How does a small helical protein get a grip on a surface made mostly of loops? This site, on a (p)ppGpp synthase/HD superfamily hydrolase from Hyphomicrobiales, mixes glycine-rich backbone with charged side chains and greasy methionines. Polar groups give up water on binding and need new partners, while the nonpolar patches need cover.

The target sequence is: MTYEAQLKKAIDIATKAHEGQSSKTGGPFIDHVRRVAEHVTGEDETLVAWLHDVVEKGPGWTFERLREEGFSQRVIDAVDAMSKRDGEDYFDFVRRSIESPLARPVKRADLTDNLAQMRQMGGDGGKFAEGLRILGETYPA

The starting 91-residue binder is: DDDDDDDDDELISRLSREELEKVIKYFLRFFRRLAKLYKEYGKNKKIQRYIDDFIDNVEEEIEDGDDERDIARVALYQHRYYKKMIKEAAR

Structure prediction before any mutation:
Amino acid sequence: MTYEAQLKKAIDIATKAHEGQSSKTGGPFIDHVRRVAEHVTGEDETLVAWLHDVVEKGPGWTFERLREEGFSQRVIDAVDAMSKRDGEDYFDFVRRSIESPLARPVKRADLTDNLAQMRQMGGDGGKFAEGLRILGETYPA
Amino acid sequence: DDDDDDDDDELISRLSREELEKVIKYFLRFFRRLAKLYKEYGKNKKIQRYIDDFIDNVEEEIEDGDDERDIARVALYQHRYYKKMIKEAAR
């Protein structure tokens, strides 16, 4: 499957999976996903960005189902790294996500977009700012 | 109404931490009651899902340890979104 075919499939899956879901600012959740994808570079990073909440928030989606759709194990493992476990501490989740080299730039874009959304509503976004601080401390430029 | 949006934003800005906790609990209690009614008596699966999504989203922010003002702002903005979606589904 070509990258272009994979990208079309990832966008179609994310669009359907997030249908009717709200972003933090009260708009369509898919707009958050699109912004994250627009702020990463690389083909696999873009696929991960489009899929990064599909298993966590999409009804009926599993990592096995993503494999059945033809996504590589490399992409699926990064989506898994982006998926919070039940009862997992939020900052433990951030530390786990950024250990994946493929997920790391996607997580940075995700935290950045969530911080921007919170601040747009007049919130502080301290949780997301701390996530970005942890990322920058662990993987300095 | 759009005019009410500005008043609610200003109110959230002025509330204490304790008052924000009460607002969040009120939103959750209200939506949990709606969820029970729609599961027992409602037939529109989209409306049931929208109510559940609101509850899940607010509970996630609480579990993640977000600041109370941030949680209240998410609840307010998402309440506006899901109100709109419920109205559309009810037509």
């Amino acid at each position: 499957m070509t990258y272009e075919a994979q990208l079309k499939k990832a966008i179609d899956i994310a669009t359907k999976a997030h249908e009717g879901q709200s972003s933090k600012t009260g708009g369509p959740f898919i707009d958050h996903v699109r912004r994250v994808a627009e702020h990463v570079t690389g083909e696999d990073e873009t696929l991960v960005a489009w899929l990064h909440d599909v298993v966590e928030k999409g009804p009926g989606w599993t990592f096995e189902r993503l494999r059945e759709e033809g996504f590589s194990q490399r992409v699926i493992d990064a989506v898994d790294a982006m998926s919070k476990r039940d009862g997992e501490d939020y900052f433990d989740f951030v530390r786990r996500s950024i250990e994946s080299p493929l997920a790391r730039p996607v997580k940075r874009a995700d935290l950045t977009d969530n911080l921007a959304q919170m601040r747009q509503m007049g919130g502080d976004g301290g949780k997301f700012a701390e996530g970005l601080r942890i990322l920058g401390e662990t993987y300095p430029a | 109404d759009d005019d009410d949006d500005d008043d609610d934003d200003e109110l959230i800005s002025r509330l204490s931490r304790e008052e924000l906790e009460k607002v969040i609990k009120y939103f959750l209690r209200f939506f949990r009651r709606l969820a029970k009614l729609y599961k027992e008596y409602g037939k529109n699966k989209k409306i049931q899902r929208y109510i559940d999504d609101f509850i899940d989203n607010v509970e996630e922010e609480i579990e993640d340890g977000d600041d109370e003002r941030d949680i209240a702002r998410v609840a307010l903005y998402q309440h506006r979104y899901y109100k709109k979606m419920i109205k559309e589904a009810a037509r």

All structures and binding effects here are computed, and none has been tested by experiment. Each variant carries mutations in the binder and is compared with the template, the best design so far. Only an improvement replaces the template.

## Positions 50 and 64

What does Tyr50Phe + Asp64Tyr do to the bound state? In helix 3, Tyr50 rests on target Gly20, while Asp64 forms salt bridges with target Lys84 and Lys127 and touches Tyr90.

The bound state is predicted to be destabilised. Phe50 still meets Gly20, and Tyr64 lies against Lys84 and Tyr90, but the salt bridges are gone. Lost charge pairing is a plausible cause, though the mutations are not tested separately.

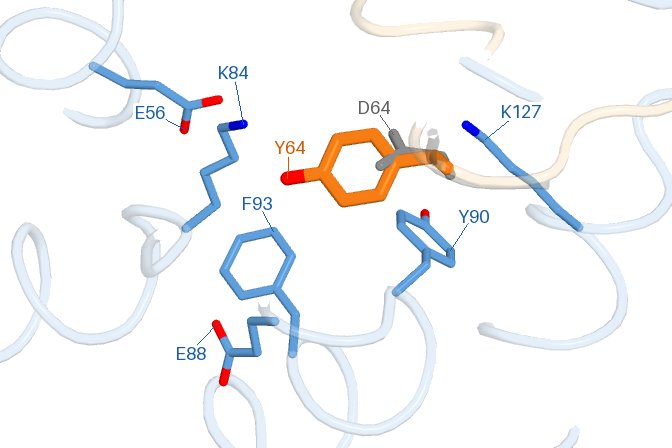
Asp64Tyr near target Lys84, Tyr90 and Lys127, with the old side chain in gray, the new in orange and target residues in blue. Here and below, any dashes link polar atoms that lie close in one sampled model; the text follows the consensus of the predictions, so the two can differ.

## Position 21

Does predicted binding go down with Glu21Lys? The binder's Glu21, in helix 2, has no steady contact with the target.

No, predicted binding stays about level. The lysine finds no partner either, which probably explains why reversing the charge matters so little.

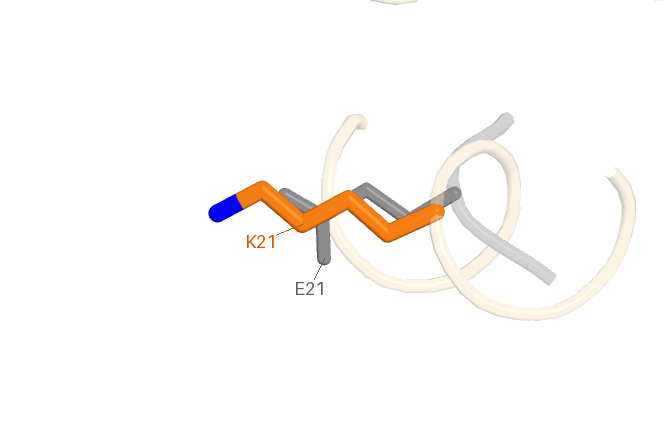
Glu21Lys, with no target residue close enough to draw.

## Positions 49 and 70

Is Arg49Ile + Asp70Arg predicted to bind more tightly than the template? Arg49 hydrogen-bonds to the backbone of target Glu19. Asp70, in helix 4, touches target Met118 and Gly123 and hydrogen-bonds to the backbone of Asp124 and Gly125.

No, predicted binding is far weaker, and the variant has no reliable bound position. Isoleucine has no side-chain hydrogen-bond donor, and arginine cannot replace a carboxylate as an acceptor for backbone NH groups. Either change could be responsible.

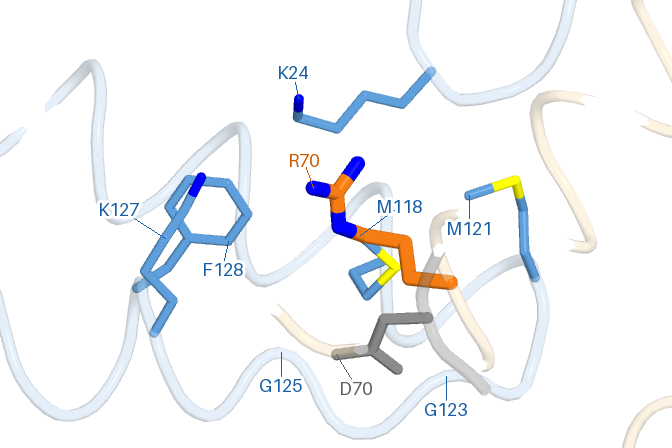
Asp70Arg, laid onto the template's pose, near target Met118, Gly123, Gly125 and Lys127.

## Position 66

Is Asp66Ser better, worse or a tie? Asp66, in the loop between helices 3 and 4, forms a salt bridge with target Lys127.

The prediction is roughly a tie. Ser66 hydrogen-bonds to the same lysine, so a neutral polar partner seems sufficient here.

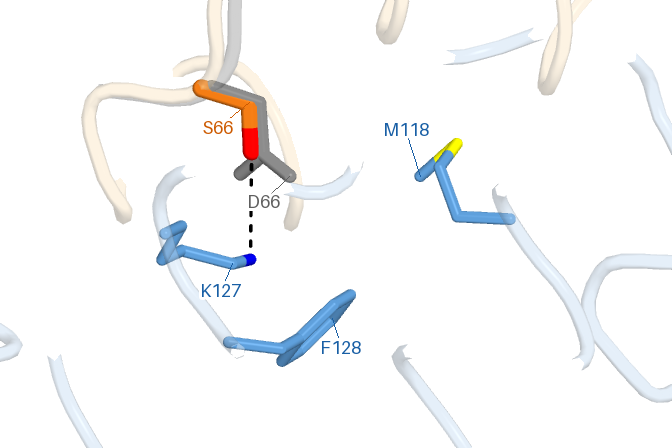
Asp66Ser beside target Met118, Lys127 and Phe128.

## Positions 60 and 82

How does Glu60Gln + Tyr82Pro affect the bound state? Glu60 pairs with target Lys57 but also sits near the like-charged Glu56. Tyr82 leans on target Ser22 and hydrogen-bonds to its backbone.

The modelled complex is destabilised. Gln60 only grazes target Lys84, and Pro82 hardly reaches Ser22. Proline removes the tyrosine's hydrogen bond and may distort helix 4, although this pair alone cannot assign the blame.

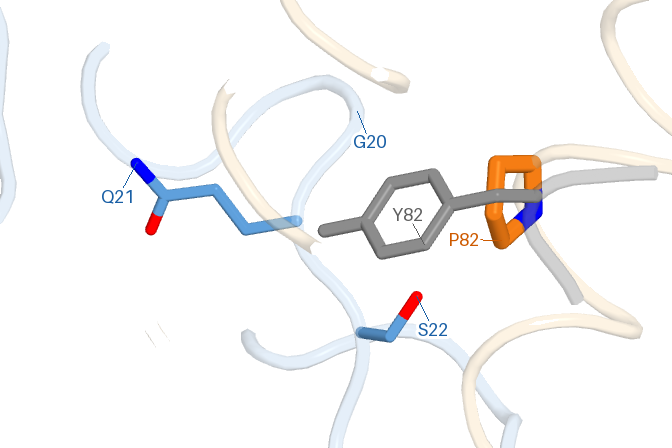
Tyr82Pro beside target Gly20, Gln21 and Ser22.

## Positions 64 and 73

Does Asp64Asn + Arg73His reduce computed binding? Asp64 bridges target Lys84 and Lys127, and Arg73 hydrogen-bonds to the backbone of target Met121 and Gly122.

Yes, computed binding goes down. Asn64 hydrogen-bonds to Lys84 but forms no salt bridge, and His73 keeps the bond to Met121 but not to Gly122. As with tyrosine at 64, losing the negative charge may hurt, but again another mutation comes along with it.

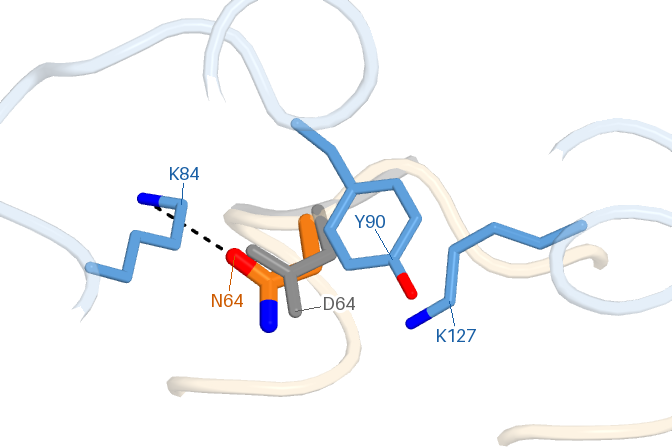
Asp64Asn among target Lys84, Tyr90 and Lys127.

## Position 77

Is Tyr77Gln expected to hold the target more tightly than the template does? Tyr77, in helix 4, lies against target Thr25 and Met121.

No, binding is predicted to be weaker. Gln77 touches the same residues, but a slim, polar side chain probably covers them less well than a broad ring. The binder's Arg73 also loses its hydrogen bond to Met121.

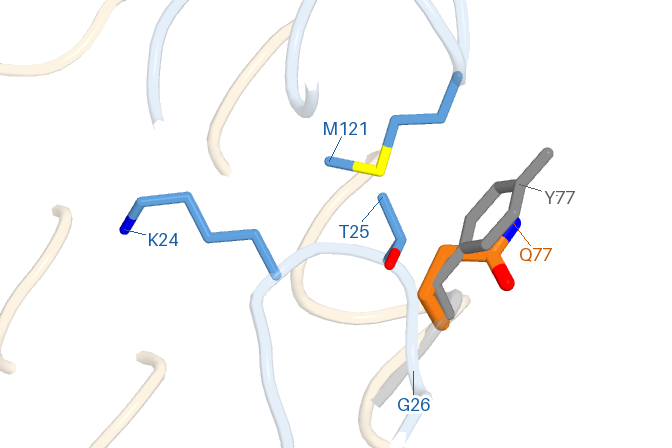
Tyr77Gln near target Lys24, Thr25, Gly26 and Met121.

## Position 53

Where does Asp53Ser land: better, worse or tied? Asp53, in helix 3, only brushes target Gln21.

It is predicted to be better, and becomes the template. Ser53 settles against Gln21 and hydrogen-bonds to both the backbone and side chain of target Ser22. Nearby, the binder's Arg49 gains a salt bridge with target Glu19. A small, neutral hydroxyl likely fits against this loop more easily than a carboxylate, which is costly to strip of water.

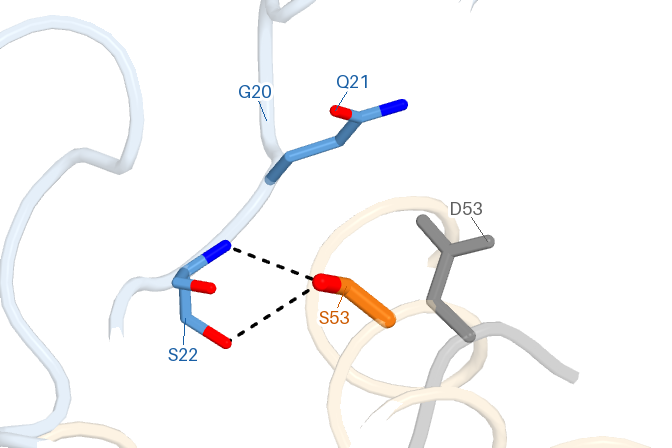
Asp53Ser beside target Gly20, Gln21 and Ser22.

## Position 60

What does Glu60Gln alone do to the bound state? Glu60 sits between the attraction of target Lys57 and the repulsion of Glu56.

The bound state is predicted to be essentially unaltered. Gln60 gives up both interactions, which may roughly cancel. This points to Tyr82Pro as the likelier problem in the earlier pair, though the template has since changed.

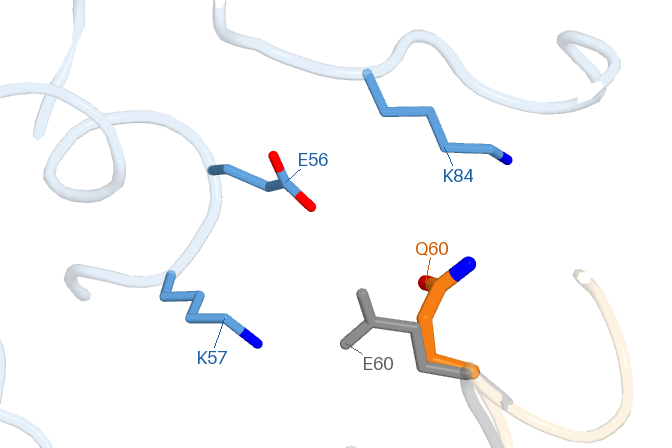
Glu60Gln near target Glu56, Lys57 and Lys84.

## Positions 49 and 74

Does modelled binding fall with Arg49Lys + Val74Asp? Arg49 pairs with target Glu19, and Val74, in helix 4, touches target Lys24 and Met118.

Yes, predicted binding falls. Lys49 preserves the salt bridge, whereas Asp74 loses Met118 and touches Lys24 without pairing with it. A charge in place of nonpolar packing is the more likely culprit, but it is not isolated.

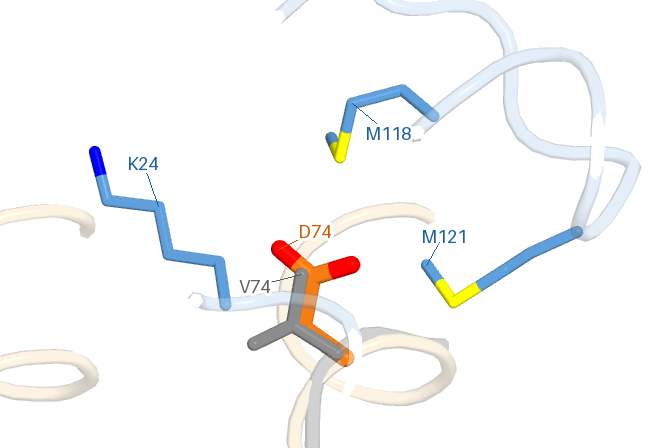
Val74Asp near target Lys24, Met118 and Met121.

## Positions 22 and 46

Is Lys22Ala + Lys46Leu expected to bind more tightly than the template? Neither binder lysine, in helices 2 and 3 respectively, steadily touches the target.

Yes, it is predicted to bind more tightly, and both mutations join Ser53 in the template. Leu46 now rests on target Glu19, while Ala22 makes no steady contact. Leucine may cover the glutamate's hydrocarbon stem, and alanine may favor its own helix. The gain belongs to the pair.

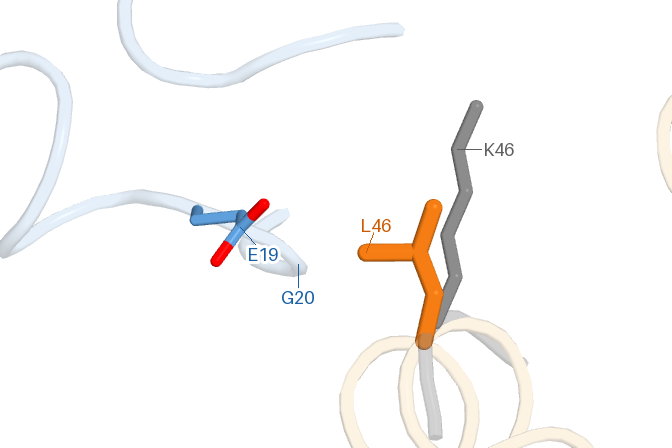
Lys46Leu beside target Glu19 and Gly20.

## Position 49

Is Arg49Thr a gain, a loss or a tie? Arg49 forms its salt bridge with target Glu19 and lies against Gly20.

It is a predicted loss. Thr49 keeps the Gly20 contact but is short and uncharged. The missing salt bridge is the likely cost, at least with the neighboring residues unchanged.

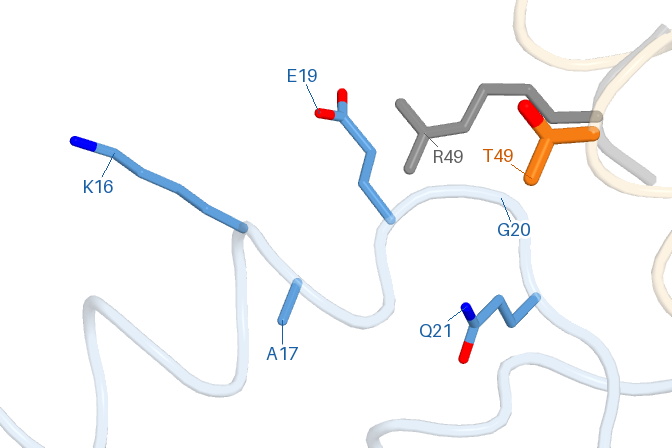
Arg49Thr near target Glu19, Gly20 and Gln21.

## Position 13

How does the bound state respond to Ser13Thr? Ser13, in helix 1, makes no lasting target contact.

The modelled bound state is practically unchanged. Thr13 also stays clear, so its extra methyl group presumably has nothing on the target to act on.

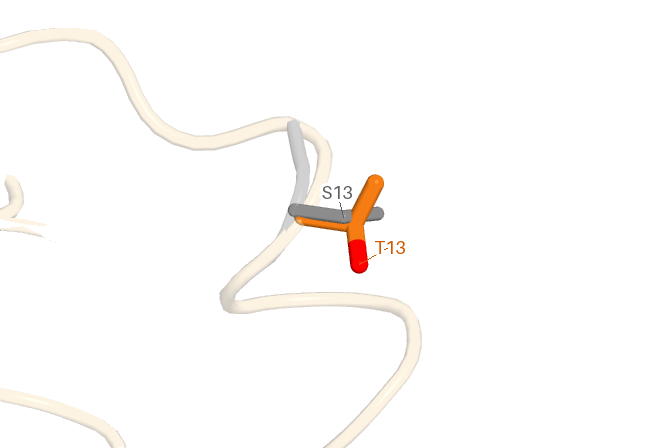
Ser13Thr, with no target residue near enough to show.

## Position 17

Does Arg17Asp weaken predicted binding? The binder's Arg17, in helix 2, has no regular partner on the target.

No, computed binding holds about level. Asp17 has none either, suggesting that charge on this part of the binder matters little.

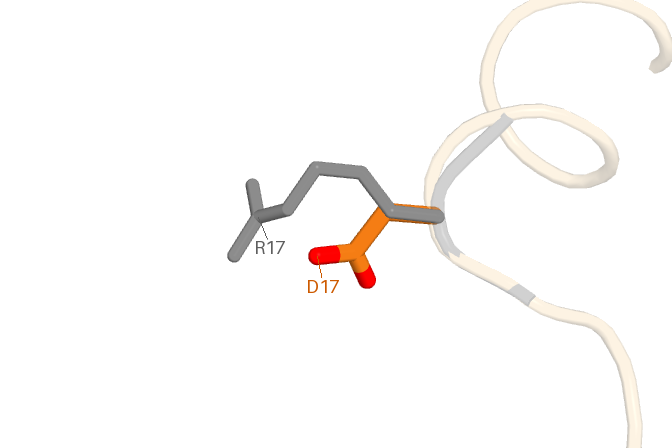
Arg17Asp, with no target residue in drawing range.

## Position 73

Is Arg73Leu predicted to give a tighter grip than the template? Arg73 touches target Gly122 and hydrogen-bonds to the backbone there and at Met121.

No, predicted binding is essentially unchanged. Leu73 gives up the hydrogen bonds and packs against Met121, perhaps an even trade. That tolerance adds to the suspicion that Asp64Asn drove the earlier loss, although histidine need not behave like leucine.

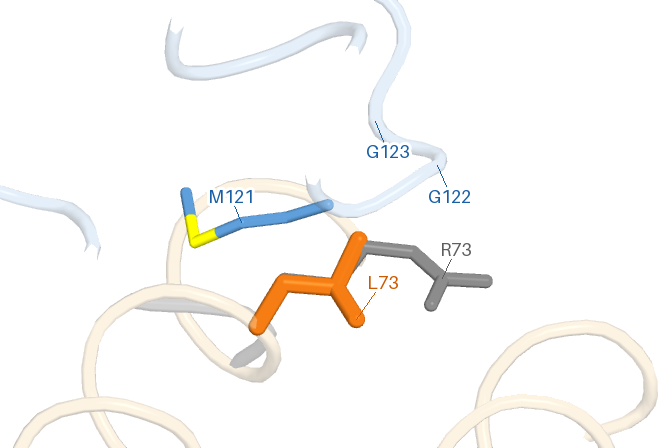
Arg73Leu beside target Met121, Gly122 and Gly123.

## Positions 49 and 50

Is Arg49Thr + Tyr50Ser better, worse or level? Arg49 pairs with target Glu19. Tyr50 covers target Gly20, Gln21 and Ser22, with a backbone-to-backbone hydrogen bond to Gly20.

It is predicted to be about level, so the template stays. Ser50 keeps that backbone bond and hydrogen-bonds to Ser22. The binder's Phe54 also reaches target Gly26, and its Asn57 bonds to the backbone of target Ser23. Since Arg49Thr alone is worse, Tyr50Ser appears to compensate, perhaps by letting the helix settle differently against the loop.

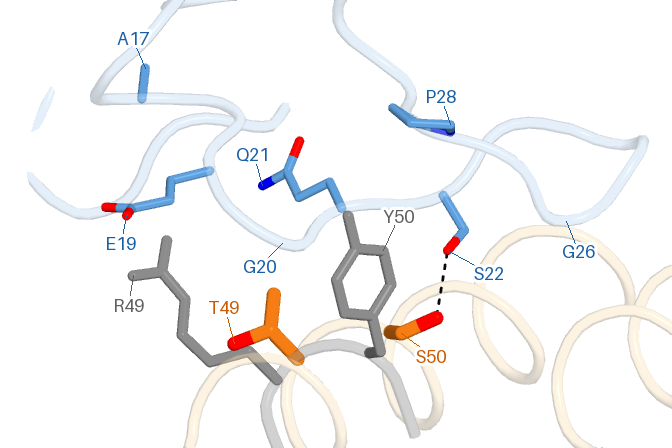
Arg49Thr + Tyr50Ser near target Glu19, Gly20, Gln21 and Ser22.

## Positions 13 and 49

What happens to the bound state with Ser13Thr + Arg49Thr? Ser13 has no steady target contact, while Arg49 engages target Glu19 and Gly20.

It is destabilised in the prediction. Thr49 retains only Gly20, and the binder's Tyr50 and Phe54 lose packing against the same loop. With Ser13Thr neutral alone, Arg49Thr is the likely cause.

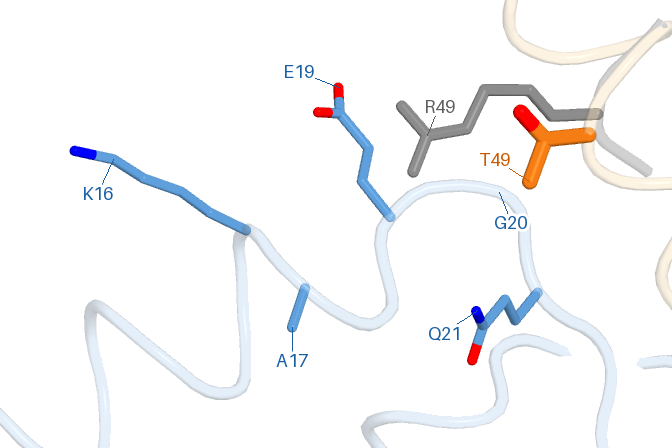
Arg49Thr near target Ala17, Glu19 and Gly20.

## Positions 49 and 68

Does computed binding drop with Arg49Thr + Glu68Pro? Arg49 supplies the salt bridge to target Glu19, and Glu68, early in helix 4, has no steady target contact.

Yes, modelled binding drops. Thr49 again loses Glu19, and Pro68 does not engage the target. The result resembles Arg49Thr alone, so it says little about the proline.

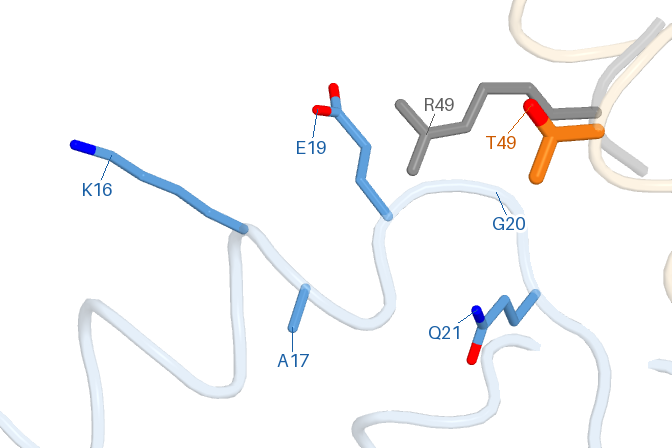
Arg49Thr beside target Lys16, Glu19 and Gly20.

## Position 78

Is Gln78Gly predicted to bind more tightly than the template? Gln78, in helix 4, hydrogen-bonds to target Ser22 and to the backbone of Ser23 and Lys24.

No, binding is expected to be weaker. Gly78 makes no steady contact. Removing the amide probably leaves the loop short of polar partners, and glycine may also loosen the helix.

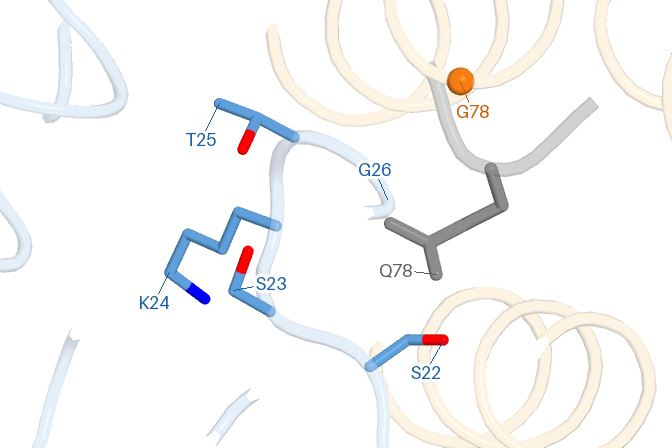
Gln78Gly near target Ser22, Ser23 and Lys24.

## What this target wants

The best design carries Lys22Ala + Lys46Leu + Asp53Ser. It has a confidently modelled interface and is predicted to bind better than the start.

Its sequence is: DDDDDDDDDELISRLSREELEAVIKYFLRFFRRLAKLYKEYGKNKLIQRYIDSFIDNVEEEIEDGDDERDIARVALYQHRYYKKMIKEAAR

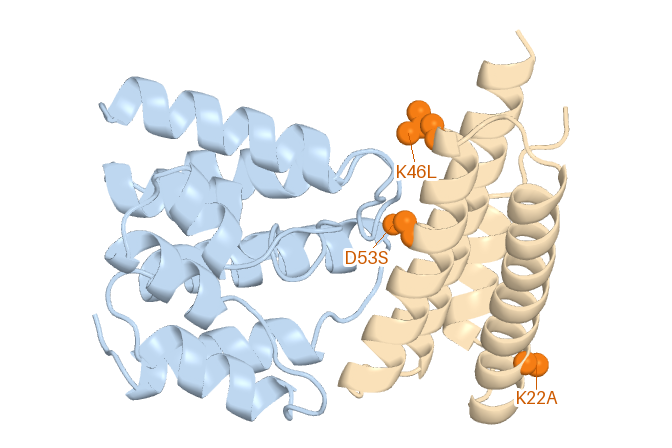
The final complex, with the target in pale blue, the binder in pale orange and side chains that differ from the start as orange spheres.

Binder helices 3 and 4 carry the interface. Along the target loop from Glu19 to Gly27, the predictions favor a small hydroxyl at binder position 53 and a hydrogen-bonding amide at 78. They favor arginine at 49 while Tyr50 is present, although Thr49 with Ser50 does about as well. Leucine at 46 is supported only together with Ala22.

Against the target's methionines, the predictions favor an aromatic ring at binder position 77 and, less certainly, a nonpolar residue at 74. Asp64 between the target's lysines, Asp70 against its backbone and Tyr82 also look worth keeping, though each is changed only in pairs. Binder positions 60, 66 and 73 tolerate the single substitutions tried, as do 13, 17 and 21 outside the interface.

The predictions argue against a carboxylate at 53, glutamine at 77, glycine at 78 and threonine at 49 without a compensating neighbor. They also caution against a charge at 74, proline at 82 and, most strongly, the combination of Ile49 and Arg70.